# Designing a minibinder against Meiothermus DinB

The target is DNA damage-inducible protein DinB from Meiothermus.

Target sequence: MNDDLRVFYGWVRRSREILFGYCTSLPPEIYTQERPDFAFGSMRNLHAHVADCYLWWVGTVGLGKPQAPIQGSEVPDVAAMRKVFAQADAVVEEALQTFNQLDQIYEWTHPRKGWKAKVSQRWLLLHPITHEFHHKGQITALGRVLGHPAVLSPGMDTDLVNPEF

Starting binder: NDEDEEEEELLYIMGEAIGMTEEQISRLIRIFKERQYPLSSLFEFFQMMLELDDMSADVDSDDVDEFLEAMENGSGNFYQLFYHWFFFP

Modelled complex:
Amino acid sequence: MNDDLRVFYGWVRRSREILFGYCTSLPPEIYTQERPDFAFGSMRNLHAHVADCYLWWVGTVGLGKPQAPIQGSEVPDVAAMRKVFAQADAVVEEALQTFNQLDQIYEWTHPRKGWKAKVSQRWLLLHPITHEFHHKGQITALGRVLGHPAVLSPGMDTDLVNPEF
Amino acid sequence: NDEDEEEEELLYIMGEAIGMTEEQISRLIRIFKERQYPLSSLFEFFQMMLELDDMSADVDSDDVDEFLEAMENGSGNFYQLFYHWFFFP
């Protein structure tokens, strides 16, 4: 069961590495520059938000292991952001190893704010992935607006990375 | 202008629907104006909150004050601060 999800997450990580390559190629101030009219403001904040999605949905909700949020302002550059995603990967790897009732729907209740969500383990793994690709689009769009369009390649535009060929 | 006043009135209606007081809504609008965030982003935020209301969440007034104080005292991005406040314990 988790073998298919593990293969898929491997492709997500390959796609992520290509986006990190683009971000590394930018002047550092472009990665961190904030626009008040753009959601999350900066590429750095969008990246931090993607990591938060994995930490929150997979770690806190799925594994029951509270995770601290990622403050974008505390992540100074792309190299530091790679380390943040290594933390997210560790949480996802634990879930891939331990989740065993993937499609059982259950209700989760926020311990302090009381709101409830109907989730399954499969949804908790996949939902942050959909956020990652959504926000990848925003990061590349912001780069284009700032005069640094990404070079289109497998894993950079809308495509998932190709299988190995 | 009159279009801006109509937009703000709608923001008050939406904010009250998610349980914010008029004073709390006023503070949030002021923050958006001071930081030059477009009010359309605040409309989107309230729409997201109303959709999350289906999760049977009740937002405590003291929790909203805490969030607004963090916004007023901090220099962080609004969406990032909200996401941290709403989801993370």

All structures and changes in binding described here are computed predictions, not measurements.

## Trial 1: Trp85 to Glu, Phe88 to Asn

The starting binder, the first incumbent, has no reliably modelled position on the target. What happens when Trp85 in its fifth helix becomes Glu and Phe88 in its tail becomes Asn?

Result: Predicted affinity decreases. The variant cannot be placed reliably either, so no contacts explain the change.

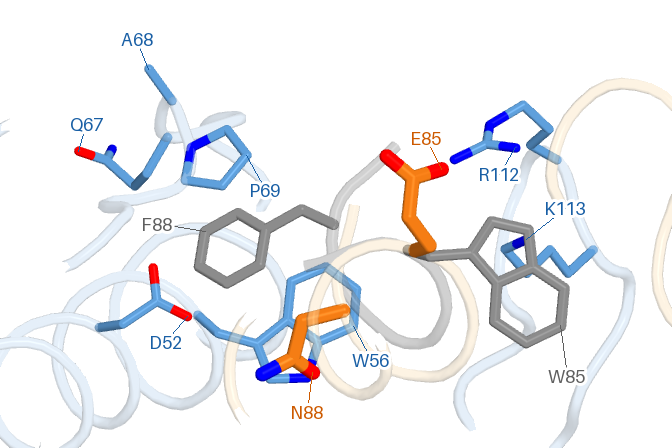
Binder Trp85 to Glu and Phe88 to Asn near target Asp52, Trp56 and Lys113, with old side chains gray, new ones orange and target residues blue. Dashes in these pictures mark polar contacts in a single prediction; the description keeps to bonds found in a majority of the models.

## Trial 2: Gln36 to Phe, Tyr83 to Ile, Phe87 to Met

Binder Gln36 lies in a loop, and Tyr83 and Phe87 in the fifth helix, all without established target partners. How do Phe, Ile and Met fare in their places?

Result: The modelled interface deteriorates. Placement remains uncertain, leaving the cause unclear.

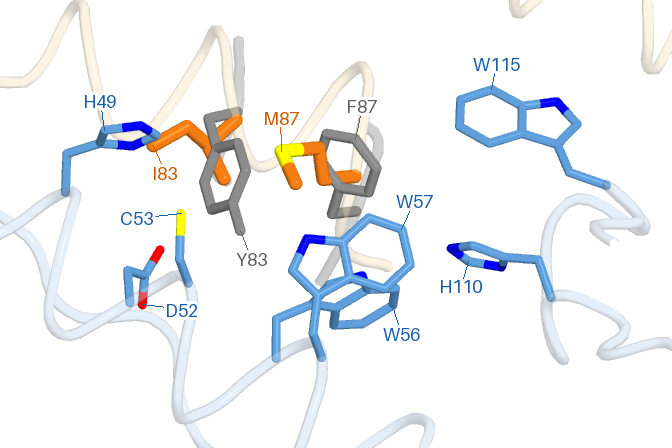
Binder Tyr83 to Ile and Phe87 to Met, with target His49, Trp56 and Trp115.

## Trial 3: Pro38 to Ala, Phe86 to Asn

Neither the binder's loop residue Pro38 nor its helical Phe86 has dependable contacts. What follows from replacing them with Ala and Asn?

Result: Predicted affinity decreases, again without a trustworthy complex to interpret. The starting binder remains the incumbent.

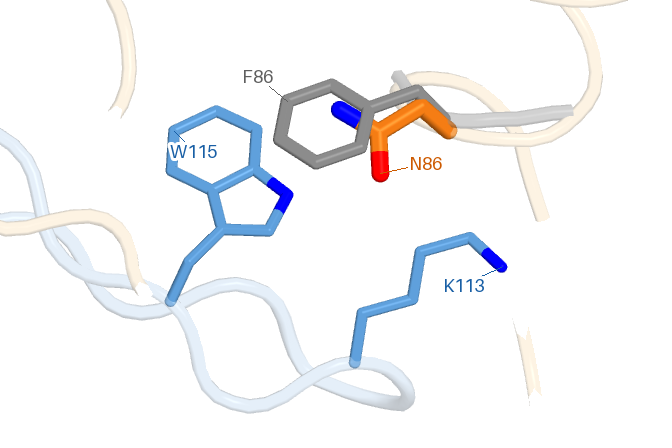
Binder Phe86 to Asn, with target Lys113 and Trp115.

## Trial 4: Trp85 to Leu, Phe87 to Ile, Pro89 to Ala

Binder Trp85 and Phe87, late in the fifth helix, and the terminal Pro89 have no established contacts. What do Leu, Ile and Ala do here?

Result: Predicted affinity increases greatly, and this variant becomes the incumbent, with a well-defined placement. Binder Leu85 makes a backbone hydrogen bond to target Lys113, while Ile87 and Ala89 make backbone hydrogen bonds to target His110. Ile87 also rests against target Trp115, and Ala89 against target Lys113. Smaller side chains and the removal of proline's constraint may let the backbone approach this target hairpin, though no replacement can be credited individually.

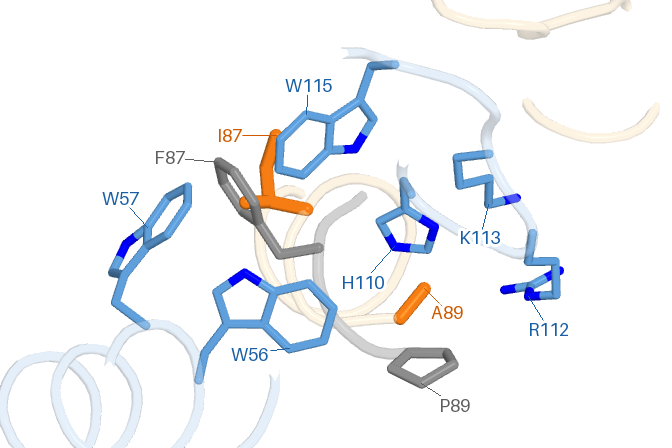
Binder Phe87 to Ile and Pro89 to Ala, with target His110, Lys113 and Trp115.

## Trial 5: Met55 to Lys, Phe88 to Tyr

Binder Met55, in the third helix, lies against target Trp115 and shares a backbone hydrogen bond with target Lys116. Binder Phe88 nestles among target His49, Asp52, Cys53 and Trp56. How do Lys at 55 and Tyr at 88 compare?

Result: The modelled interface deteriorates. Lys55 preserves methionine's contacts, but Tyr88 keeps only target Asp52 and Trp56. Its hydroxyl may prevent the ring from seating fully, although the new charge at 55 could also contribute.

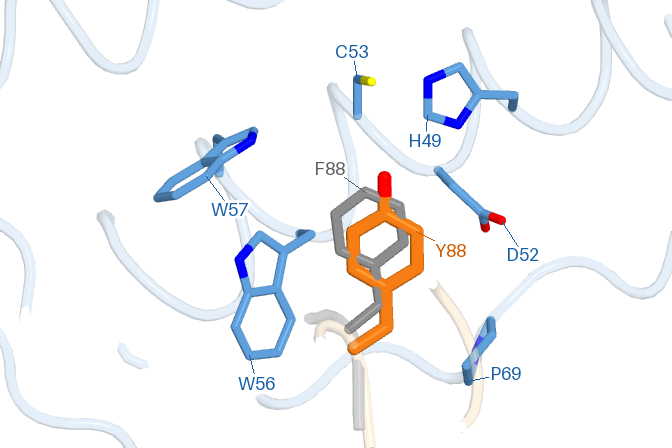
Binder Phe88 to Tyr, with target His49, Asp52, Cys53 and Trp56.

## Trial 6: Ser56 to Gly, Gly76 to Glu

Binder Ser56 grazes target Gly114 and Trp115, while binder Gly76 has no consistent partner. What happens when these loop residues become Gly and Glu?

Result: A large increase in predicted affinity makes this the incumbent. Gly56 additionally brushes target Lys113, Glu76 just reaches target Gln71, and binder Gln36 now meets target Pro36. These modest contacts hardly explain the gain; altered loop flexibility may contribute.

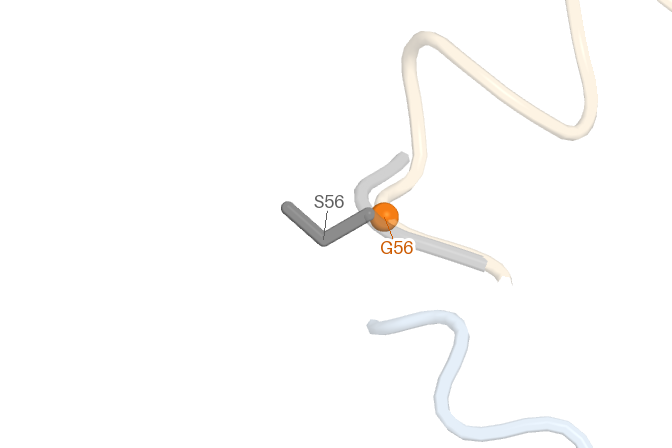
Binder Ser56 to Gly, with no target residue near enough to draw.

## Trial 7: Asn77 to Ile, Tyr79 to Met, Tyr83 to Thr

Binder Asn77, in a loop, and Tyr79 and Tyr83, in the fifth helix, all touch target Phe40. Tyr79 also meets target Ala39, and Tyr83 target His49. What is the effect of Ile, Met and Thr, respectively?

Result: Predicted affinity decreases sharply, and the binder loses its defined placement. Changing these neighbours together probably disrupts the fit around target Phe40.

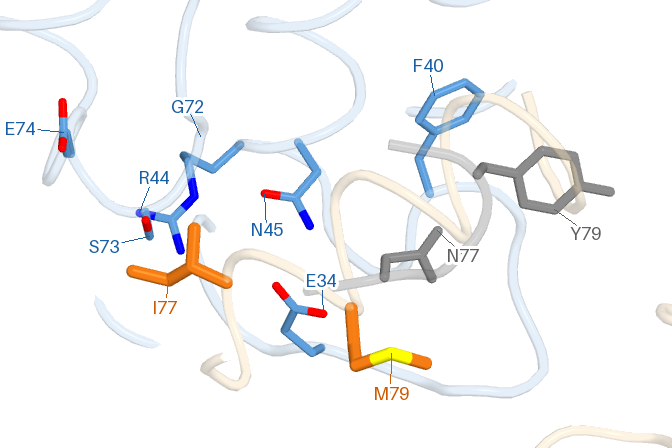
Binder Asn77 to Ile and Tyr79 to Met, overlaid on the incumbent's position near target Phe40 and Asn45.

## Trial 8: Tyr79 to Gln, Gln80 to Val

In the binder's fifth helix, Tyr79 leans on target Ala39 and Phe40, while Gln80 skims target Phe40, Asn45, Ala48, Ile70 and Gly72. How does a Gln79 and Val80 pairing fare?

Result: The modelled interface improves, giving a new incumbent. Gln79 keeps tyrosine's partners and adds a hydrogen bond to the backbone of target Phe40, while Val80 settles against target Asn45. Elsewhere, binder Ile87 regains its backbone hydrogen bond to target His110, binder Gln36 leaves target Pro36, and binder His84 loses a hydrogen bond to the backbone of target Ile70. The flexible amide and compact valine plausibly fit more closely, but their contributions cannot be separated.

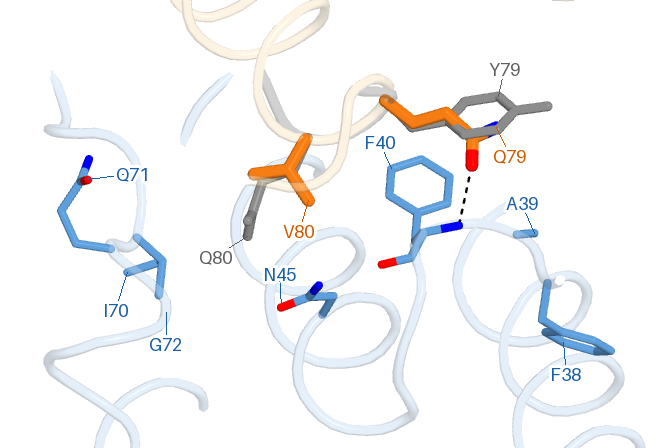
Binder Tyr79 to Gln and Gln80 to Val, with target Ala39, Phe40 and Asn45.

## Trial 9: Met55 to His, Gly56 to Tyr

Binder Met55 contacts target Trp115 and bonds to the backbone of target Lys116, while binder Gly56 lightly touches target Gly114 and Trp115. What comes of placing His and Tyr here?

Result: The modelled interface deteriorates severely, with no dependable placement left. Adjacent rings may crowd the backbone pairing, or the loop may need glycine's flexibility.

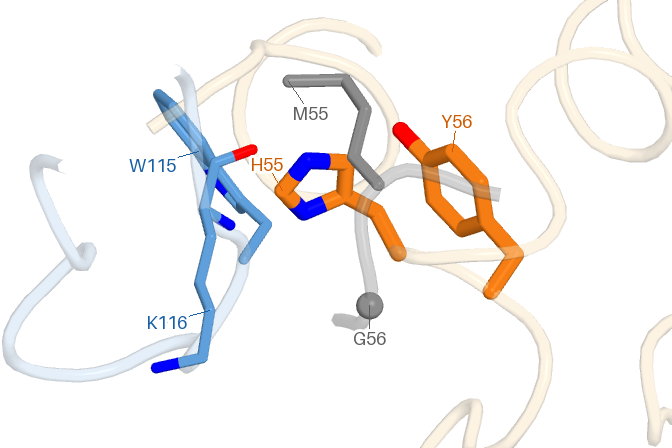
Binder Met55 to His and Gly56 to Tyr, overlaid on the incumbent's position near target Trp115 and Lys116.

## Trial 10: Arg35 to Met, Leu85 to Val, Ala89 to Pro

Binder Arg35, in the second helix, grazes target Pro36, and binder Leu85 grazes target Arg112 and Lys113. Binder Ala89 makes a backbone hydrogen bond to target His110. How do Met, Val and Pro perform?

Result: Predicted affinity decreases steeply, and placement becomes uncertain. Proline restricts the backbone and lacks an amide hydrogen, so it may disturb the bond to target His110. Valine's weaker helix preference or the lost arginine could matter too.

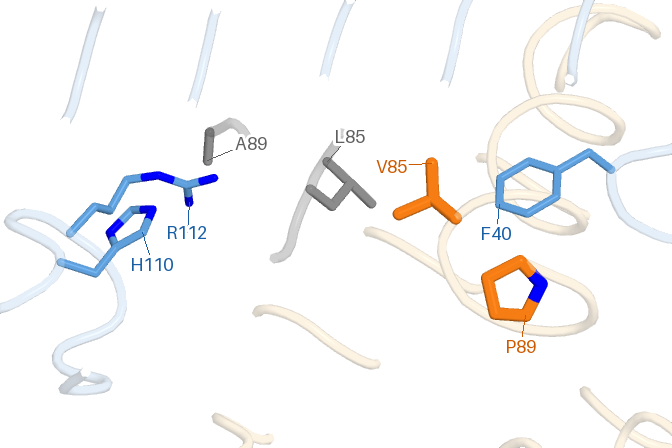
Binder Leu85 to Val and Ala89 to Pro, overlaid on the incumbent's position near target His110 and Arg112.

## Trial 11: Pro38 to Arg, Tyr83 to Thr, Ile87 to Trp

Binder Pro38 rests on target Asp37, and binder Tyr83 on target Phe40 and His49. Binder Ile87 touches target Trp115 and hydrogen-bonds to target His110. What do Arg, Thr and Trp change?

Result: There is a large decrease in predicted affinity, and the complex is no longer well defined. Threonine probably cannot span tyrosine's partners, and tryptophan may be too bulky at 87. Neither effect is isolated from the Pro38 replacement.

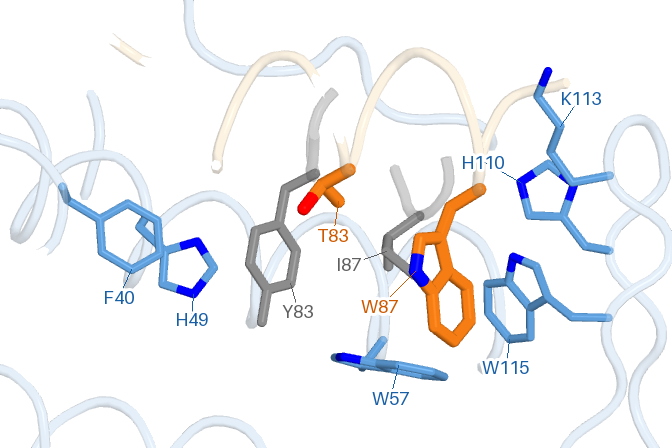
Binder Tyr83 to Thr and Ile87 to Trp, overlaid on the incumbent's position near target Phe40, His49 and Trp115.

## Trial 12: Met55 to Gln, Val80 to Gln, Phe88 to Tyr

Binder Met55 engages target Trp115 and Lys116, Val80 touches target Asn45, and Phe88 sits against the target helix from His49 to Trp56. What happens with Gln at 55 and 80 and Tyr at 88?

Result: The modelled interface deteriorates greatly, and the binder cannot be placed reliably. Each replacement adds polarity, which may weaken packing at separate sites simultaneously.

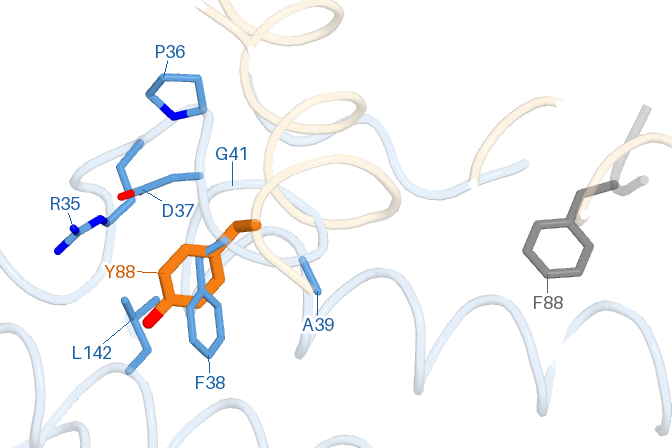
Binder Phe88 to Tyr, overlaid on the incumbent's position, with target Pro36, Asp37 and Phe38.

## Trial 13: Phe86 to Met, Phe88 to Leu

Binder Phe86 makes a backbone hydrogen bond to target Trp115, and binder Phe88 contacts target His49, Asp52, Cys53 and Trp56. How do the aliphatic Met and Leu compare?

Result: Predicted affinity decreases greatly, leaving no trustworthy placement. Hydrophobicity alone seems insufficient: leucine may lack the flat surface that suits target His49 and Trp56, though Met86 may share responsibility.

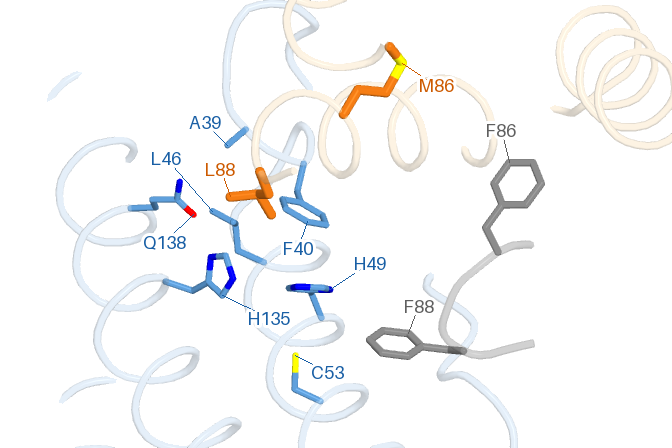
Binder Phe86 to Met and Phe88 to Leu, overlaid on the incumbent's position near target Phe40, His49 and Cys53.

## Trial 14: Tyr37 to Gln, Leu52 to Phe

The binder's loop residue Tyr37 lies against target Pro36, and Leu52 in its third helix against target Trp115. What follows when they become Gln and Phe?

Result: The modelled interface deteriorates sharply. Both new residues keep the same partners, so the contacts do not explain the loss. Glutamine may cover proline less well than a ring does, or phenylalanine may fit awkwardly.

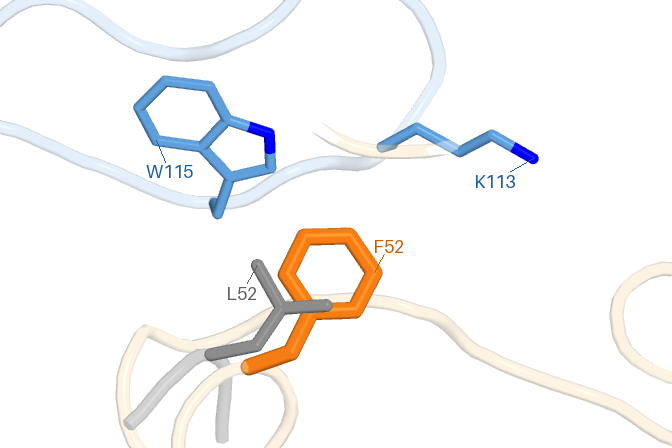
Binder Leu52 to Phe, with target Lys113 and Trp115.

## Trial 15: Gln79 to Tyr, His84 to Leu, Ile87 to Ser

Binder Gln79 touches target Ala39 and Phe40, bonding to the latter's backbone. Binder His84 hydrogen-bonds to target Asp52 and touches target Pro69, while binder Ile87 engages target His110 and Trp115. How do Tyr, Leu and Ser fare?

Result: Predicted affinity decreases steeply, and placement becomes unreliable. Earlier incumbents dock with Tyr79, so the other replacements are likelier causes: leucine's side chain cannot hydrogen-bond to target Asp52, and serine offers target Trp115 little nonpolar surface.

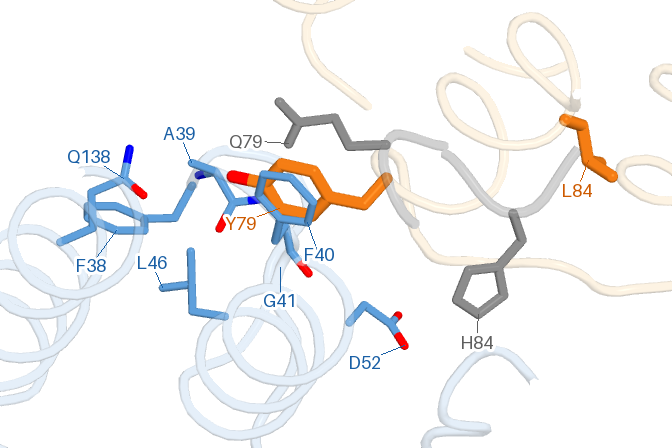
Binder Gln79 to Tyr and His84 to Leu, overlaid on the incumbent's position near target Phe40 and Asp52.

## Trial 16: Asp63 to Glu, Glu66 to Tyr, Phe88 to Tyr

In the binder's fourth helix, Asp63 forms a salt bridge with target Lys113, which Glu66 only brushes. Binder Phe88 lies against target His49, Asp52, Cys53 and Trp56. What results from Glu at 63 and Tyr at 66 and 88?

Result: A severe deterioration of the modelled interface leaves the binder without a settled position. A longer acid at 63 and a lost charge at 66 may weaken attraction to target Lys113, compounding a possibly poorer fit of Tyr88.

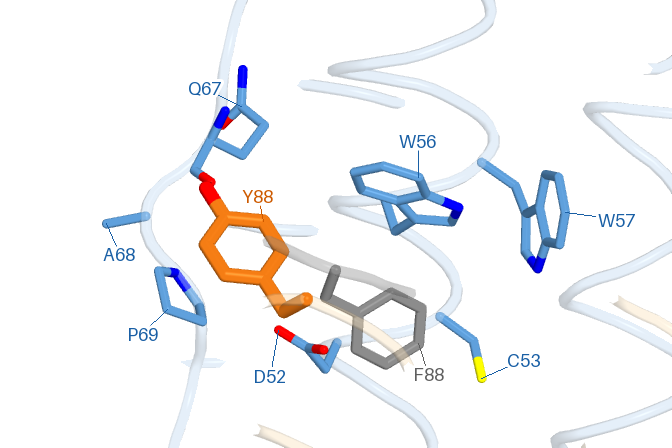
Binder Phe88 to Tyr, with target Asp52, Cys53 and Trp56.

## What the predictions favor

The best design comes from trial 8. It carries Leu85, Ile87, Ala89, Gly56, Glu76, Gln79 and Val80, and its confidently modelled interface is greatly improved over the start.

Final binder: NDEDEEEEELLYIMGEAIGMTEEQISRLIRIFKERQYPLSSLFEFFQMMLELDDMGADVDSDDVDEFLEAMENGSENFQVLFYHLFIFA

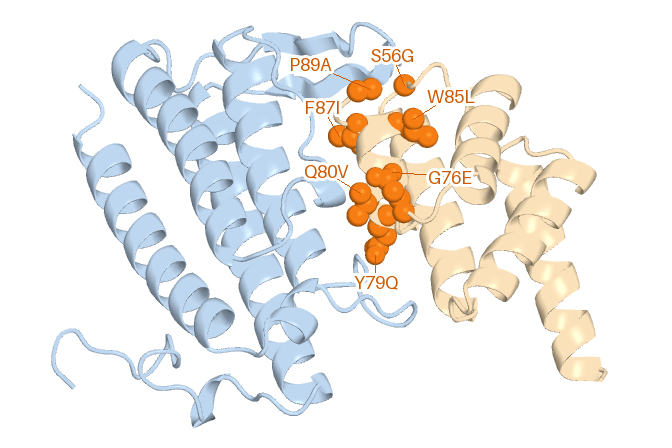
The final complex, with the target pale blue, the binder pale orange and side chains that differ from the start as orange spheres.

At the target's His110 to Lys116 hairpin, the predictions favor backbone hydrogen bonds from binder positions 55, 58, 86, 87 and 89. Nonpolar binder Leu52, Met55, Ala57 and Ile87 surround target Trp115, and an acid, binder Asp63, pairs with target Lys113.

The target helix bearing His49 and Trp56 appears to prefer plain phenylalanine at binder position 88, with a hydrogen-bonding His84 facing target Asp52. Around target Phe40 and Asn45, the favored binder residues are Asn77, an amide at 79, compact Val80 and aromatic Tyr83. Binder Tyr37 and Pro38 cover target Pro36 and Asp37.

The predictions disfavor variants with Tyr, Leu or Asn at binder position 88, smaller side chains at 83, aromatic residues or serine at 87, proline at 89, or rings at 55 and 56. Because every trial combines replacements, these preferences remain inferences about individual positions.